Interviewer: What surface does this antibody Fv cover on its target, a DUF6970 domain-containing protein from Bacteroidota?

The target sequence: MKPWSFITVLSLLVVISCKKEDGLPKDIPDCLRQTIETAKQNEYGIEEVVEYEYQGQIVYAHTPSSKIADAATPIYDVTCNYVCSVGGFGGPMISQCNGENFFDKAIKKRVIWTR

The starting binder: VH: EVQLVESGGGLIQPGGSLRLSCAASGLYLFFSWMSWVRQAPGKGLEWVSVIDLEVFIDYADSVKGRFTISRDNSKNTLYLQMNSLRAEDTAVYYCARMGPEGNSWGQGTLVTVSS VL: DIQMTQSPSSLSASVGDRVTITCQASQDIDSYLNWYQQKPGKAPKLLIYDASSLYTGVPSRFSGSGSGTDFTFTISSLQPEDIATYYCQQYYSLAATFGQGTRLEIK

Predicted structure:
Amino acid sequence: MKPWSFITVLSLLVVISCKKEDGLPKDIPDCLRQTIETAKQNEYGIEEVVEYEYQGQIVYAHTPSSKIADAATPIYDVTCNYVCSVGGFGGPMISQCNGENFFDKAIKKRVIWTR
Amino acid sequence: EVQLVESGGGLIQPGGSLRLSCAASGLYLFFSWMSWVRQAPGKGLEWVSVIDLEVFIDYADSVKGRFTISRDNSKNTLYLQMNSLRAEDTAVYYCARMGPEGNSWGQGTLVTVSS
Amino acid sequence: DIQMTQSPSSLSASVGDRVTITCQASQDIDSYLNWYQQKPGKAPKLLIYDASSLYTGVPSRFSGSGSGTDFTFTISSLQPEDIATYYCQQYYSLAATFGQGTRLEIK
């Protein structure tokens, strides 16, 4: 265990080797890692987790399984707080991301996890 | 096939408490628009409460502050905690999944509030 | 909450008749409206969603129309098995309220 291995230099270089033992990127929030590990063990219906850039911020879409009728896709920030949702059942008072179509405005960065 | 099975109804005195359960199979509760709907004997349908995702929760004015909707995703079970029960809460209580692609209702559980 | 007012409260008709039930919302709900059928002792069944779309497995004699505040449900040719109470429900808001119901009987 080497606590002083020049983390700043290793951060740039280690990005190339990028993954923890769970097969997930090292640079995702710990709360997201925990959510994905729970999703793997329990069938909550999450099919994939996708990283986007939206309004200058990194956010994560938790894509529901296509088996789930009428489901909305929730969007979470880097602290795993709910931001907004897209689609789903219900009126216009419910599924809005700043009055916009999220997928038209957000830039897909990478797929973090797929079931 | 989606199945919803309510339980926990019964006879209770005014001021008492009951917890209703709705065991679900064939669906993922977290991504489902779930409602409690009640029907007093000989009367119409009355919406009671709704839950979708972790943020969309609401109650009819007649039950606010007394009833709490919740779910346990690991047991795929929806709950309605009913406190400070009154005679006018006497009804069959339905658990329902709303939506055009997956509309499903349980058969109901009877709650009778009587001295 | 959005109030839904159904008319009439009850109705008698003969087999083969055209039956019309109306529902009025207290505000504009676009087309976020369902119609349900409920037979005695049974849970409601969805017949029409999105004001005019036929739910899976529902006979084509059932139809719905309208948008905004005024909605109509129609049975084109009444059958004996259509004896039931019918409800509209808005889902424009989380508080997805119902109309008071229309009890339909055969003469």
């Amino acid at each position: 265990m080497k606590p002083w291995s020049f983390i700043t230099v290793l951060s740039l270089l280690v990005v190339i080797s990028c993954k923890k033992e769970d097969g997930l990127p090292k640079d995702i929030p710990d709360c997201l890692r925990q959510t994905i590990e729970t999703a793997k063990q329990n069938e909550y219906g999450i099919e994939e987790v996708v990283e986007y850039e939206y309004q200058g911020q990194i956010v994560y879409a938790h894509t529901p399984s296509s088996k789930i009728a009428d489901a909305a896709t929730p969007i979470y920030d880097v602290t795993c707080n709910y931001v907004c949702s897209v689609g789903g059942f219900g009126g216009p008072m419910i599924s809005q991301c700043n009055g916009e179509n999220f997928f038209d405005k957000a830039i897909k960065k990478r797929v973090i996890w797929t079931r | 096939e989606v199945q919803l099975v309510e339980s926990g109804g019964g006879l209770i005195q005014p001021g008492g408490s009951l917890r209703l359960s709705c065991a679900a199979s064939g669906l993922y509760l977290f991504f489902s628009w779930m409602s409690w709907v009640r029907q007093a004997p000989g009367k119409g349908l009355e919406w009671v409460s709704v839950i979708d995702l972790e943020v969309f929760i609401d109650y009819a004015d007649s039950v606010k502050g007394r009833f709490t909707i919740s779910r346990d995703n690991s047991k795929n079970t929806l709950y309605l905690q009913m406190n400070s029960l009154r005679a006018e809460d006497t009804a069959v209580y339905y658990c329902a999944r709303m939506g055009p692609e997956g509309n499903s209702w349980g058969q109901g559980t009877l709650v009778t509030v009587s001295s | 909450d959005i109030q839904m007012t159904q008319s009439p409260s009850s109705l008698s008709a003969s087999v083969g008749d055209r039956v019309t039930i109306t529902c009025q919302a207290s505000q504009d709900i676009d087309s976020y409206l369902n119609w349900y059928q409920q037979k005695p002792g049974k849970a409601p069944k969805l017949l029409i969603y999105d004001a005019s779309s036929l739910y899976t497995g529902v006979p084509s004699r059932f139809s719905g129309s309208g948008s905004g505040t005024d909605f109509t449900f129609t049975i084109s040719s009444l059958q004996p098995e259509d004896i039931a109470t019918y409800y509209c429900q808005q889902y424009y808001s989380l508080a997805a309220t119902f109309g008071q119901g229309t009890r339909l009987e055969i003469k």

Designer: Mostly loops, plus a few strand residues. VH covers target Glu43 to Ile46, Ile68 to Ala71, Pro74 and Tyr76, and shares the Phe89 to Ile94 loop with VL. Numbering is sequential along each chain. All structures and binding effects here are computed, not measured.

Interviewer: The first round is VH Pro100Lys. The proline rests on target Asp70 and Phe89. Is the mutation predicted to harm or help the complex?

Designer: To help, so this becomes the reference, our best design so far. Lysine keeps the Phe89 contact and adds a backbone hydrogen bond to Asp70, while VH Arg97 gains a salt bridge there. Proline lacks a backbone NH, so replacing it probably frees the loop to engage the aspartate.

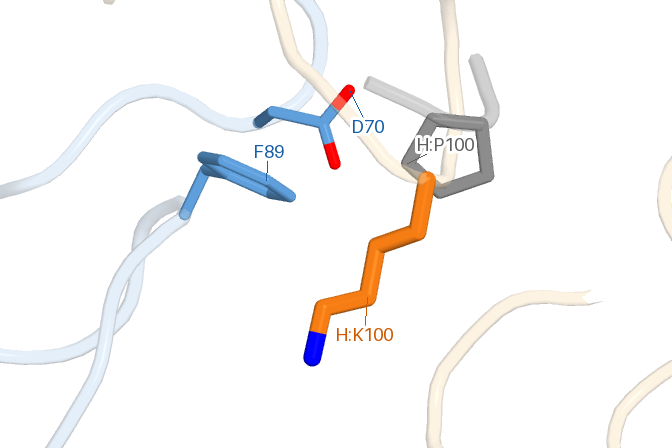
VH Pro100Lys beside target Asp70 and Phe89, with the old side chain gray, the new orange and target residues blue. In every panel, a dashed line is a polar contact in that particular model; some don't hold up in repeat predictions, and the text doesn't count them.

Interviewer: VL Leu94 touches target Ile94. Should VL Leu94Ile bind less or more avidly than the reference?

Designer: About equally, by prediction, so leucine stays. Isoleucine makes the same hydrophobic contact, and the branching seems to matter little.

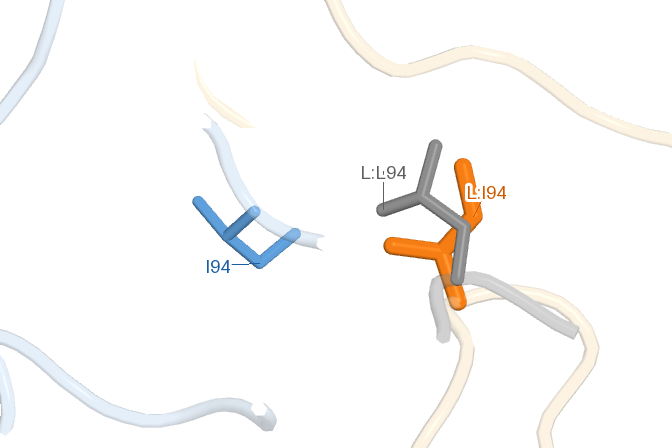
VL Leu94Ile beside target Ile94.

Interviewer: Take VH Glu54Leu with VL Tyr92Trp/Leu94Phe. The old residues graze target Tyr76 and contact Pro92 and Ile94, respectively. Is this expected to bind worse?

Designer: Yes, worse. The larger VL rings keep the same partners, while VH Leu54 finds no stable contact. Losing a polar group near Tyr76 may hurt, but the three effects can't be separated.

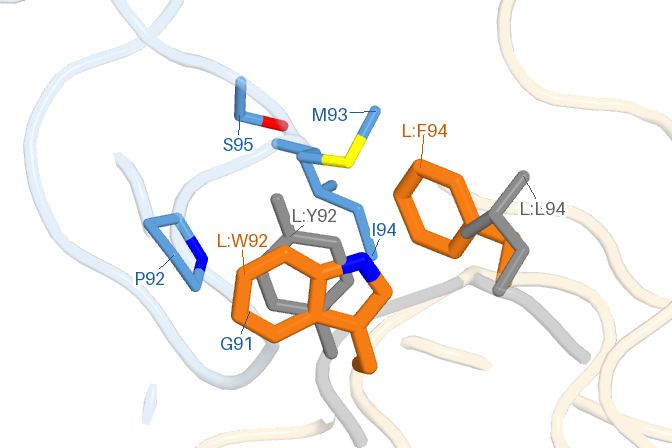
VL Tyr92Trp/Leu94Phe beside target Gly91 to Ser95.

Interviewer: VH Phe30 only brushes target Tyr44 and Tyr76. Does VH Phe30Leu reduce predicted affinity?

Designer: Yes, it seems to fall, although leucine now touches target Ile46. The contacts don't explain that; perhaps the ring supports its own loop.

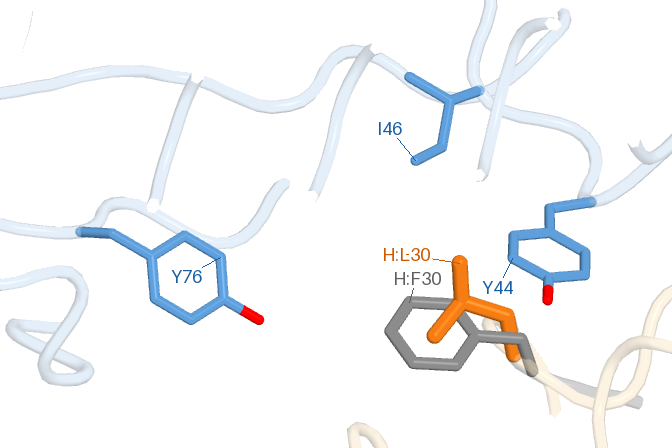
VH Phe30Leu among target Tyr44, Ile46 and Tyr76.

Interviewer: VH Glu101 lies against target Asp70, with hydrogen bonds involving each one's backbone, and their negative charges are close. Is VH Glu101Gln harmful or helpful in the model?

Designer: Roughly neutral, and it isn't kept. Glutamine retains only its backbone hydrogen bond to Asp70. Relief from repulsion may be offset by the lost contacts.

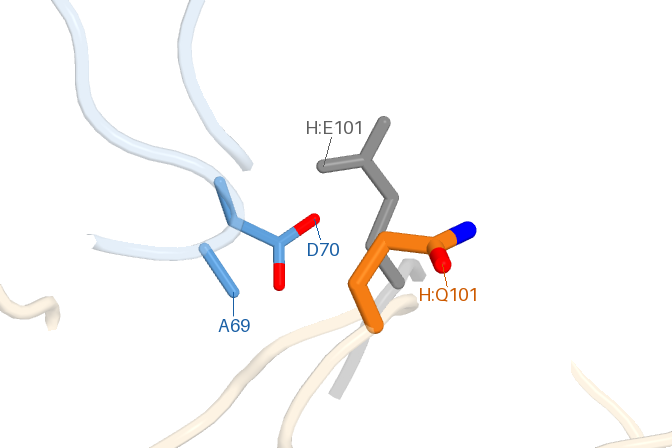
VH Glu101Gln beside target Ala69 and Asp70.

Interviewer: Now VH Phe56Leu/Gly99Thr with VL Tyr92Ile. The phenylalanine covers target Tyr82 and Ile94, the glycine skims Asp70 and Phe89, and the tyrosine meets Pro92. Is predicted binding weaker or stronger?

Designer: Much the same, so the reference stands. VH Leu56 makes only glancing contacts. VH Thr99 reaches target Ala69 and Asp70, but the VH Arg97 salt bridge and VH Glu101 backbone bond disappear. VL Ile92 touches target Met93 and forms a backbone bond with Gly91. Gains and losses may cancel.

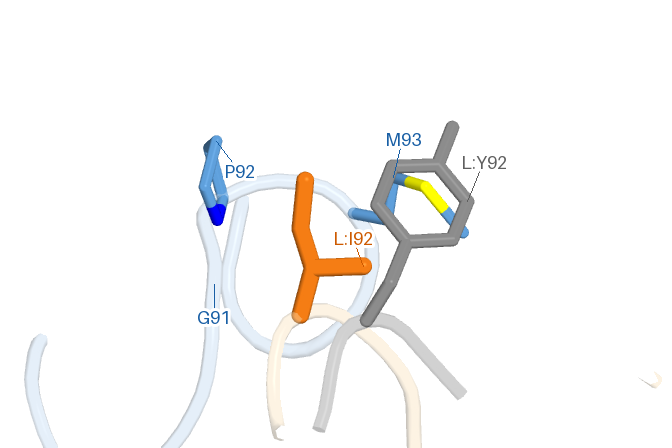
VL Tyr92Ile beside target Gly91, Pro92 and Met93.

Interviewer: Consider VH Phe56Val/Gly99Leu with VL Tyr91Leu. That tyrosine sits on target Phe89 and Gly90 and shares a backbone hydrogen bond with Gly91. Is this expected to bind worse?

Designer: Yes, far worse. VL Leu91 keeps only Phe89, and VH Val56 hardly reaches target Tyr82. VH Leu99 presses on target Ala69 and Asp70, while VH Arg97 loses its bonds to both. Two aromatic rings are gone and the loop may be crowded, though no single mutation can be blamed.

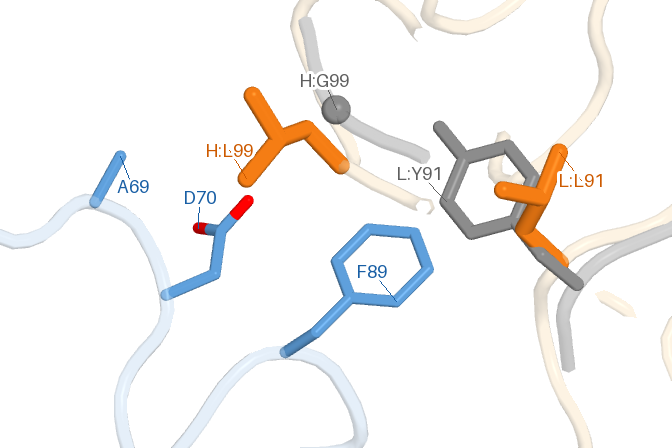
VL Tyr91Leu and VH Gly99Leu near target Ala69, Asp70 and Phe89, with the old binder overlaid on the new pose.

Interviewer: VH Tyr28 spans target Glu43, Tyr44, Gly45 and Ile68, while VH Lys100 contacts Asp70 and Phe89. Does VH Tyr28Arg/Lys100Asn lower the computed affinity?

Designer: Yes, it appears to drop. Asparagine preserves the lysine's contacts, whereas arginine keeps only Tyr44 and Ile68. That points toward VH position 28, without isolating it.

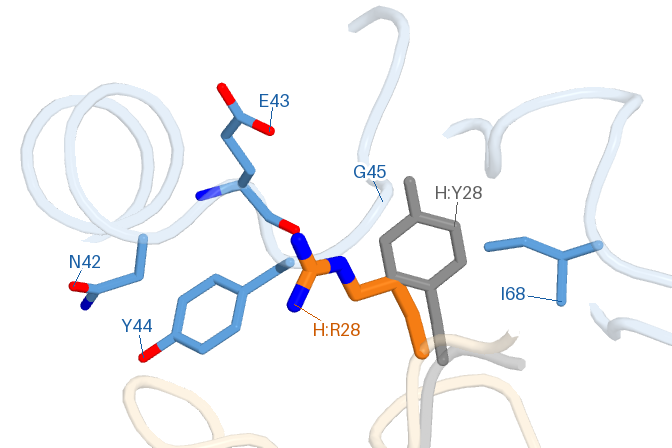
VH Tyr28Arg beside target Asn42 to Gly45 and Ile68.

Interviewer: VH Phe30Gly/Gly99Glu replaces residues lightly touching target Tyr44 and Tyr76, and Asp70 and Phe89, respectively. Is it predicted to harm or help?

Designer: To harm, greatly. The binder's placement is too uncertain to read contacts from. Glycine might loosen CDR-H1, and glutamate might repel Asp70, but both are conjecture.

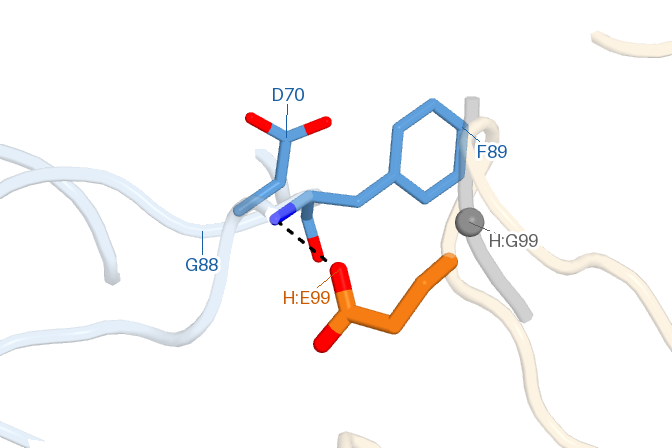
VH Gly99Glu near target Asp70, Gly88 and Phe89.

Interviewer: What about VH Tyr28Arg alone, replacing the ring over target Glu43 to Gly45 and Ile68? Less or more avid?

Designer: Less avid, by prediction, so this mutation is costly by itself. Arginine again loses Glu43 and Gly45, and forms no salt bridge with the glutamate. A flat ring apparently fits this surface better than a flexible, charged chain.

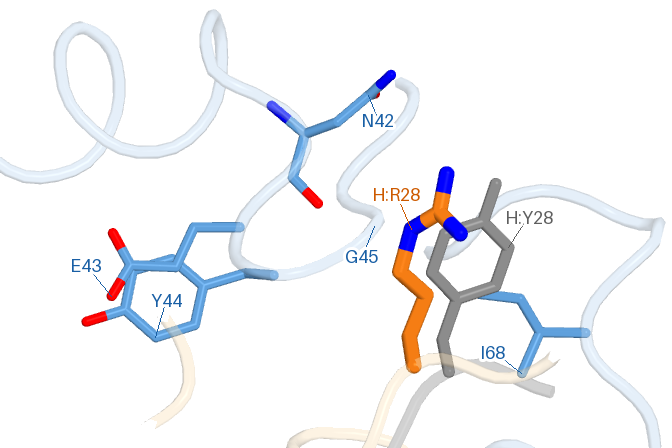
VH Tyr28Arg beside target Asn42 to Gly45 and Ile68.

Interviewer: Next is VH Asp52Leu/Glu54Asp/Glu101Leu. The first two acids graze target Phe89 and Tyr76, respectively, and the third lies against Asp70. Is this expected to bind worse?

Designer: No, better, and all three enter the reference. VH Leu52 contacts target Ile94, and VH Asp54 sits against Tyr76 with a hydrogen bond. VH Leu101 keeps its backbone bond and packing at Asp70 without the repulsion. VH Tyr28 also gains a hydrogen bond to target Glu43. Each is a plausible contributor, but their shares are unknown.

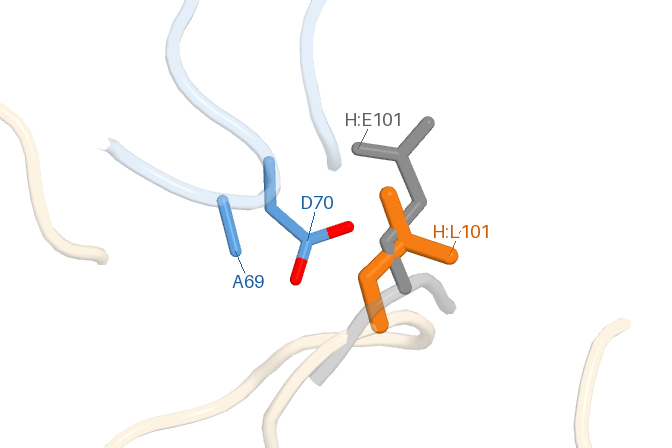
VH Glu101Leu beside target Ala69 and Asp70.

Interviewer: VH Phe31 nestles among target Gly45, Ile46, Pro64, Ile68, Ala71 and Pro74. VH Gly99 still skims Asp70 and Phe89, and VL Tyr92 meets Pro92. Does VH Phe31Tyr/Gly99Glu with VL Tyr92Ser reduce predicted affinity?

Designer: Yes, sharply. VH Tyr31 retains only Ile46 and Pro74, the other new residues make faint contact, and VH Arg97 loses its bonds to target Ala69 and Asp70. The hydroxyl may suit that nonpolar pocket poorly, and glutamate adds an acid near Asp70, but neither is isolated.

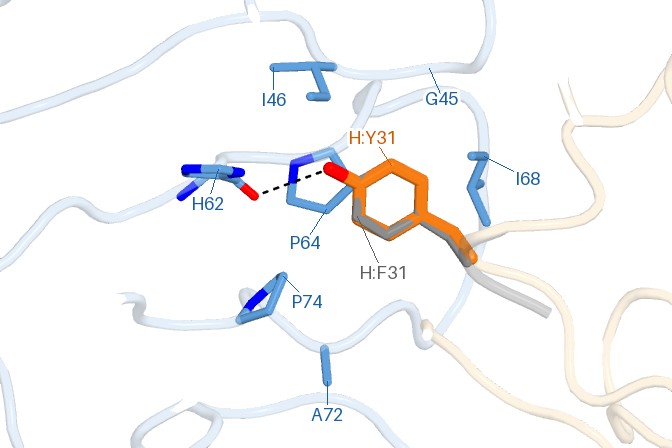
VH Phe31Tyr among target Gly45, Ile46, His62, Pro64, Ile68, Ala72 and Pro74.

Interviewer: VH Trp33 covers target Phe89, Gly90 and Ile94, VH Leu53 touches Pro74, and VH Asp54 hydrogen-bonds to Tyr76. Is VH Trp33Met/Leu53Asn/Asp54Phe harmful or helpful in the model?

Designer: Very harmful. Methionine holds only Phe89, asparagine has no lasting partner, and phenylalanine merely brushes Tyr76. VH Leu52 also loses target Ile94. The combined loss of hydrophobic cover and a hydrogen bond is the likely cause.

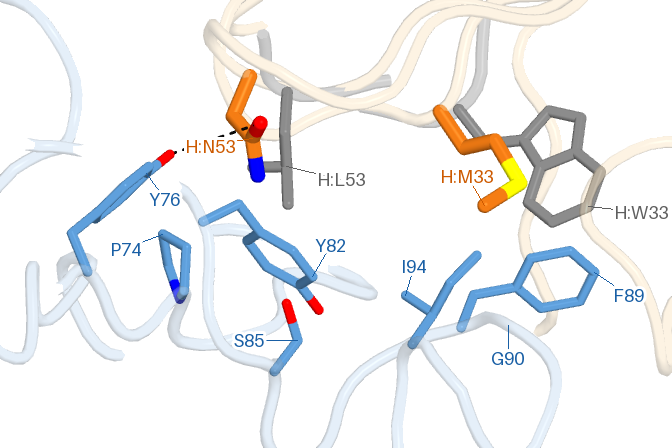
VH Trp33Met/Leu53Asn near target Pro74, Tyr76, Tyr82, Phe89, Gly90 and Ile94.

Interviewer: VH Ser32 has no consistent target contact, and VH Gly102 bonds to target Asp70 through its backbone. Should VH Ser32Val/Gly102Glu bind less or more avidly?

Designer: More avidly, by prediction, and this becomes the reference. Valine reaches target Ala71, and glutamate keeps the backbone bond. VH Phe31 gains a backbone bond with target Ala72, though it loses Ile68, and VH Tyr28 loses its Glu43 hydrogen bond. A closer fit around the alanines could explain the gain, but neither mutation appears alone.

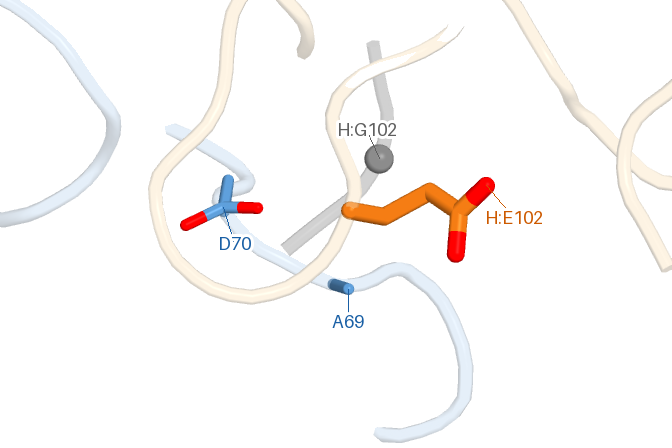
VH Gly102Glu beside target Ala69 and Asp70.

Interviewer: VH Lys100 and Leu101 both make backbone bonds to target Asp70, and the leucine also rests on it. Is VH Lys100Ser/Leu101Phe expected to bind worse?

Designer: No, about equally, so the reference is unchanged. Those contacts all persist, suggesting that the backbone matters more here than the lysine's charge.

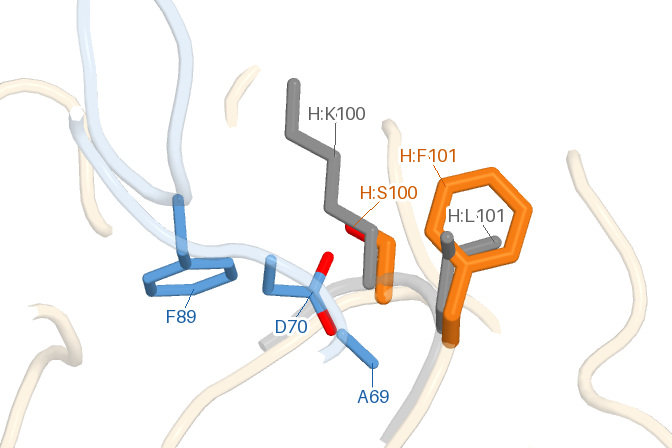
VH Lys100Ser/Leu101Phe near target Ala69, Asp70 and Phe89.

Interviewer: Which design is best overall?

Designer: The one carrying VH Ser32Val/Asp52Leu/Glu54Asp/Pro100Lys/Glu101Leu/Gly102Glu, with VL unchanged. It is predicted to bind far better than the start, with a confidently modelled interface.

Its sequence: VH: EVQLVESGGGLIQPGGSLRLSCAASGLYLFFVWMSWVRQAPGKGLEWVSVILLDVFIDYADSVKGRFTISRDNSKNTLYLQMNSLRAEDTAVYYCARMGKLENSWGQGTLVTVSS VL: DIQMTQSPSSLSASVGDRVTITCQASQDIDSYLNWYQQKPGKAPKLLIYDASSLYTGVPSRFSGSGSGTDFTFTISSLQPEDIATYYCQQYYSLAATFGQGTRLEIK

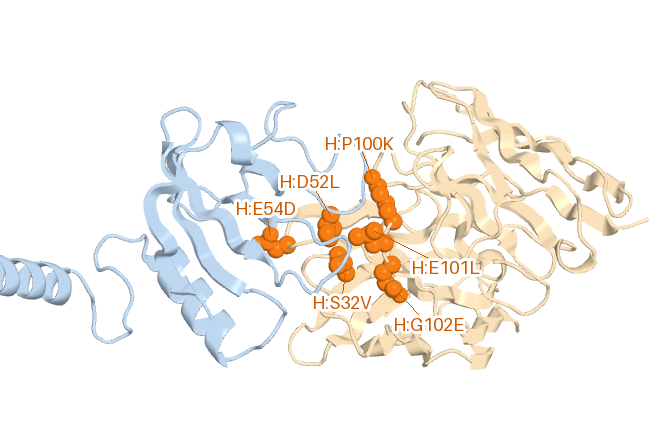
The final complex, with the target pale blue, the binder pale orange and side chains that differ from the start as orange spheres.

Interviewer: What does this target want from a binder?

Designer: The predictions favor aromatic cover: VH Tyr28 over target Glu43 to Gly45, VH Phe30 beside Tyr44, VH Phe31 in the pocket by Ile46 and Pro74, and VH Trp33 and VL Tyr91 on Phe89 and Gly90. They favor aliphatic side chains at VH 32, 52 and 53, against target Ala71, Ile94 and Pro74, and a short hydrogen-bonding one at VH 54 for Tyr76. Target Asp70 is best met by backbone bonds from VH 100 to 102, where side chains can vary, with VH Arg97 holding neighboring Ala69.

They argue against proline at VH 100, arginine at VH 28 and shrinking VH Phe30. On evidence from combined mutations only, they also disfavor leucine or glutamate at VH 99, a hydroxyl on VH Phe31, and giving up the rings at VH 33 or VL 91.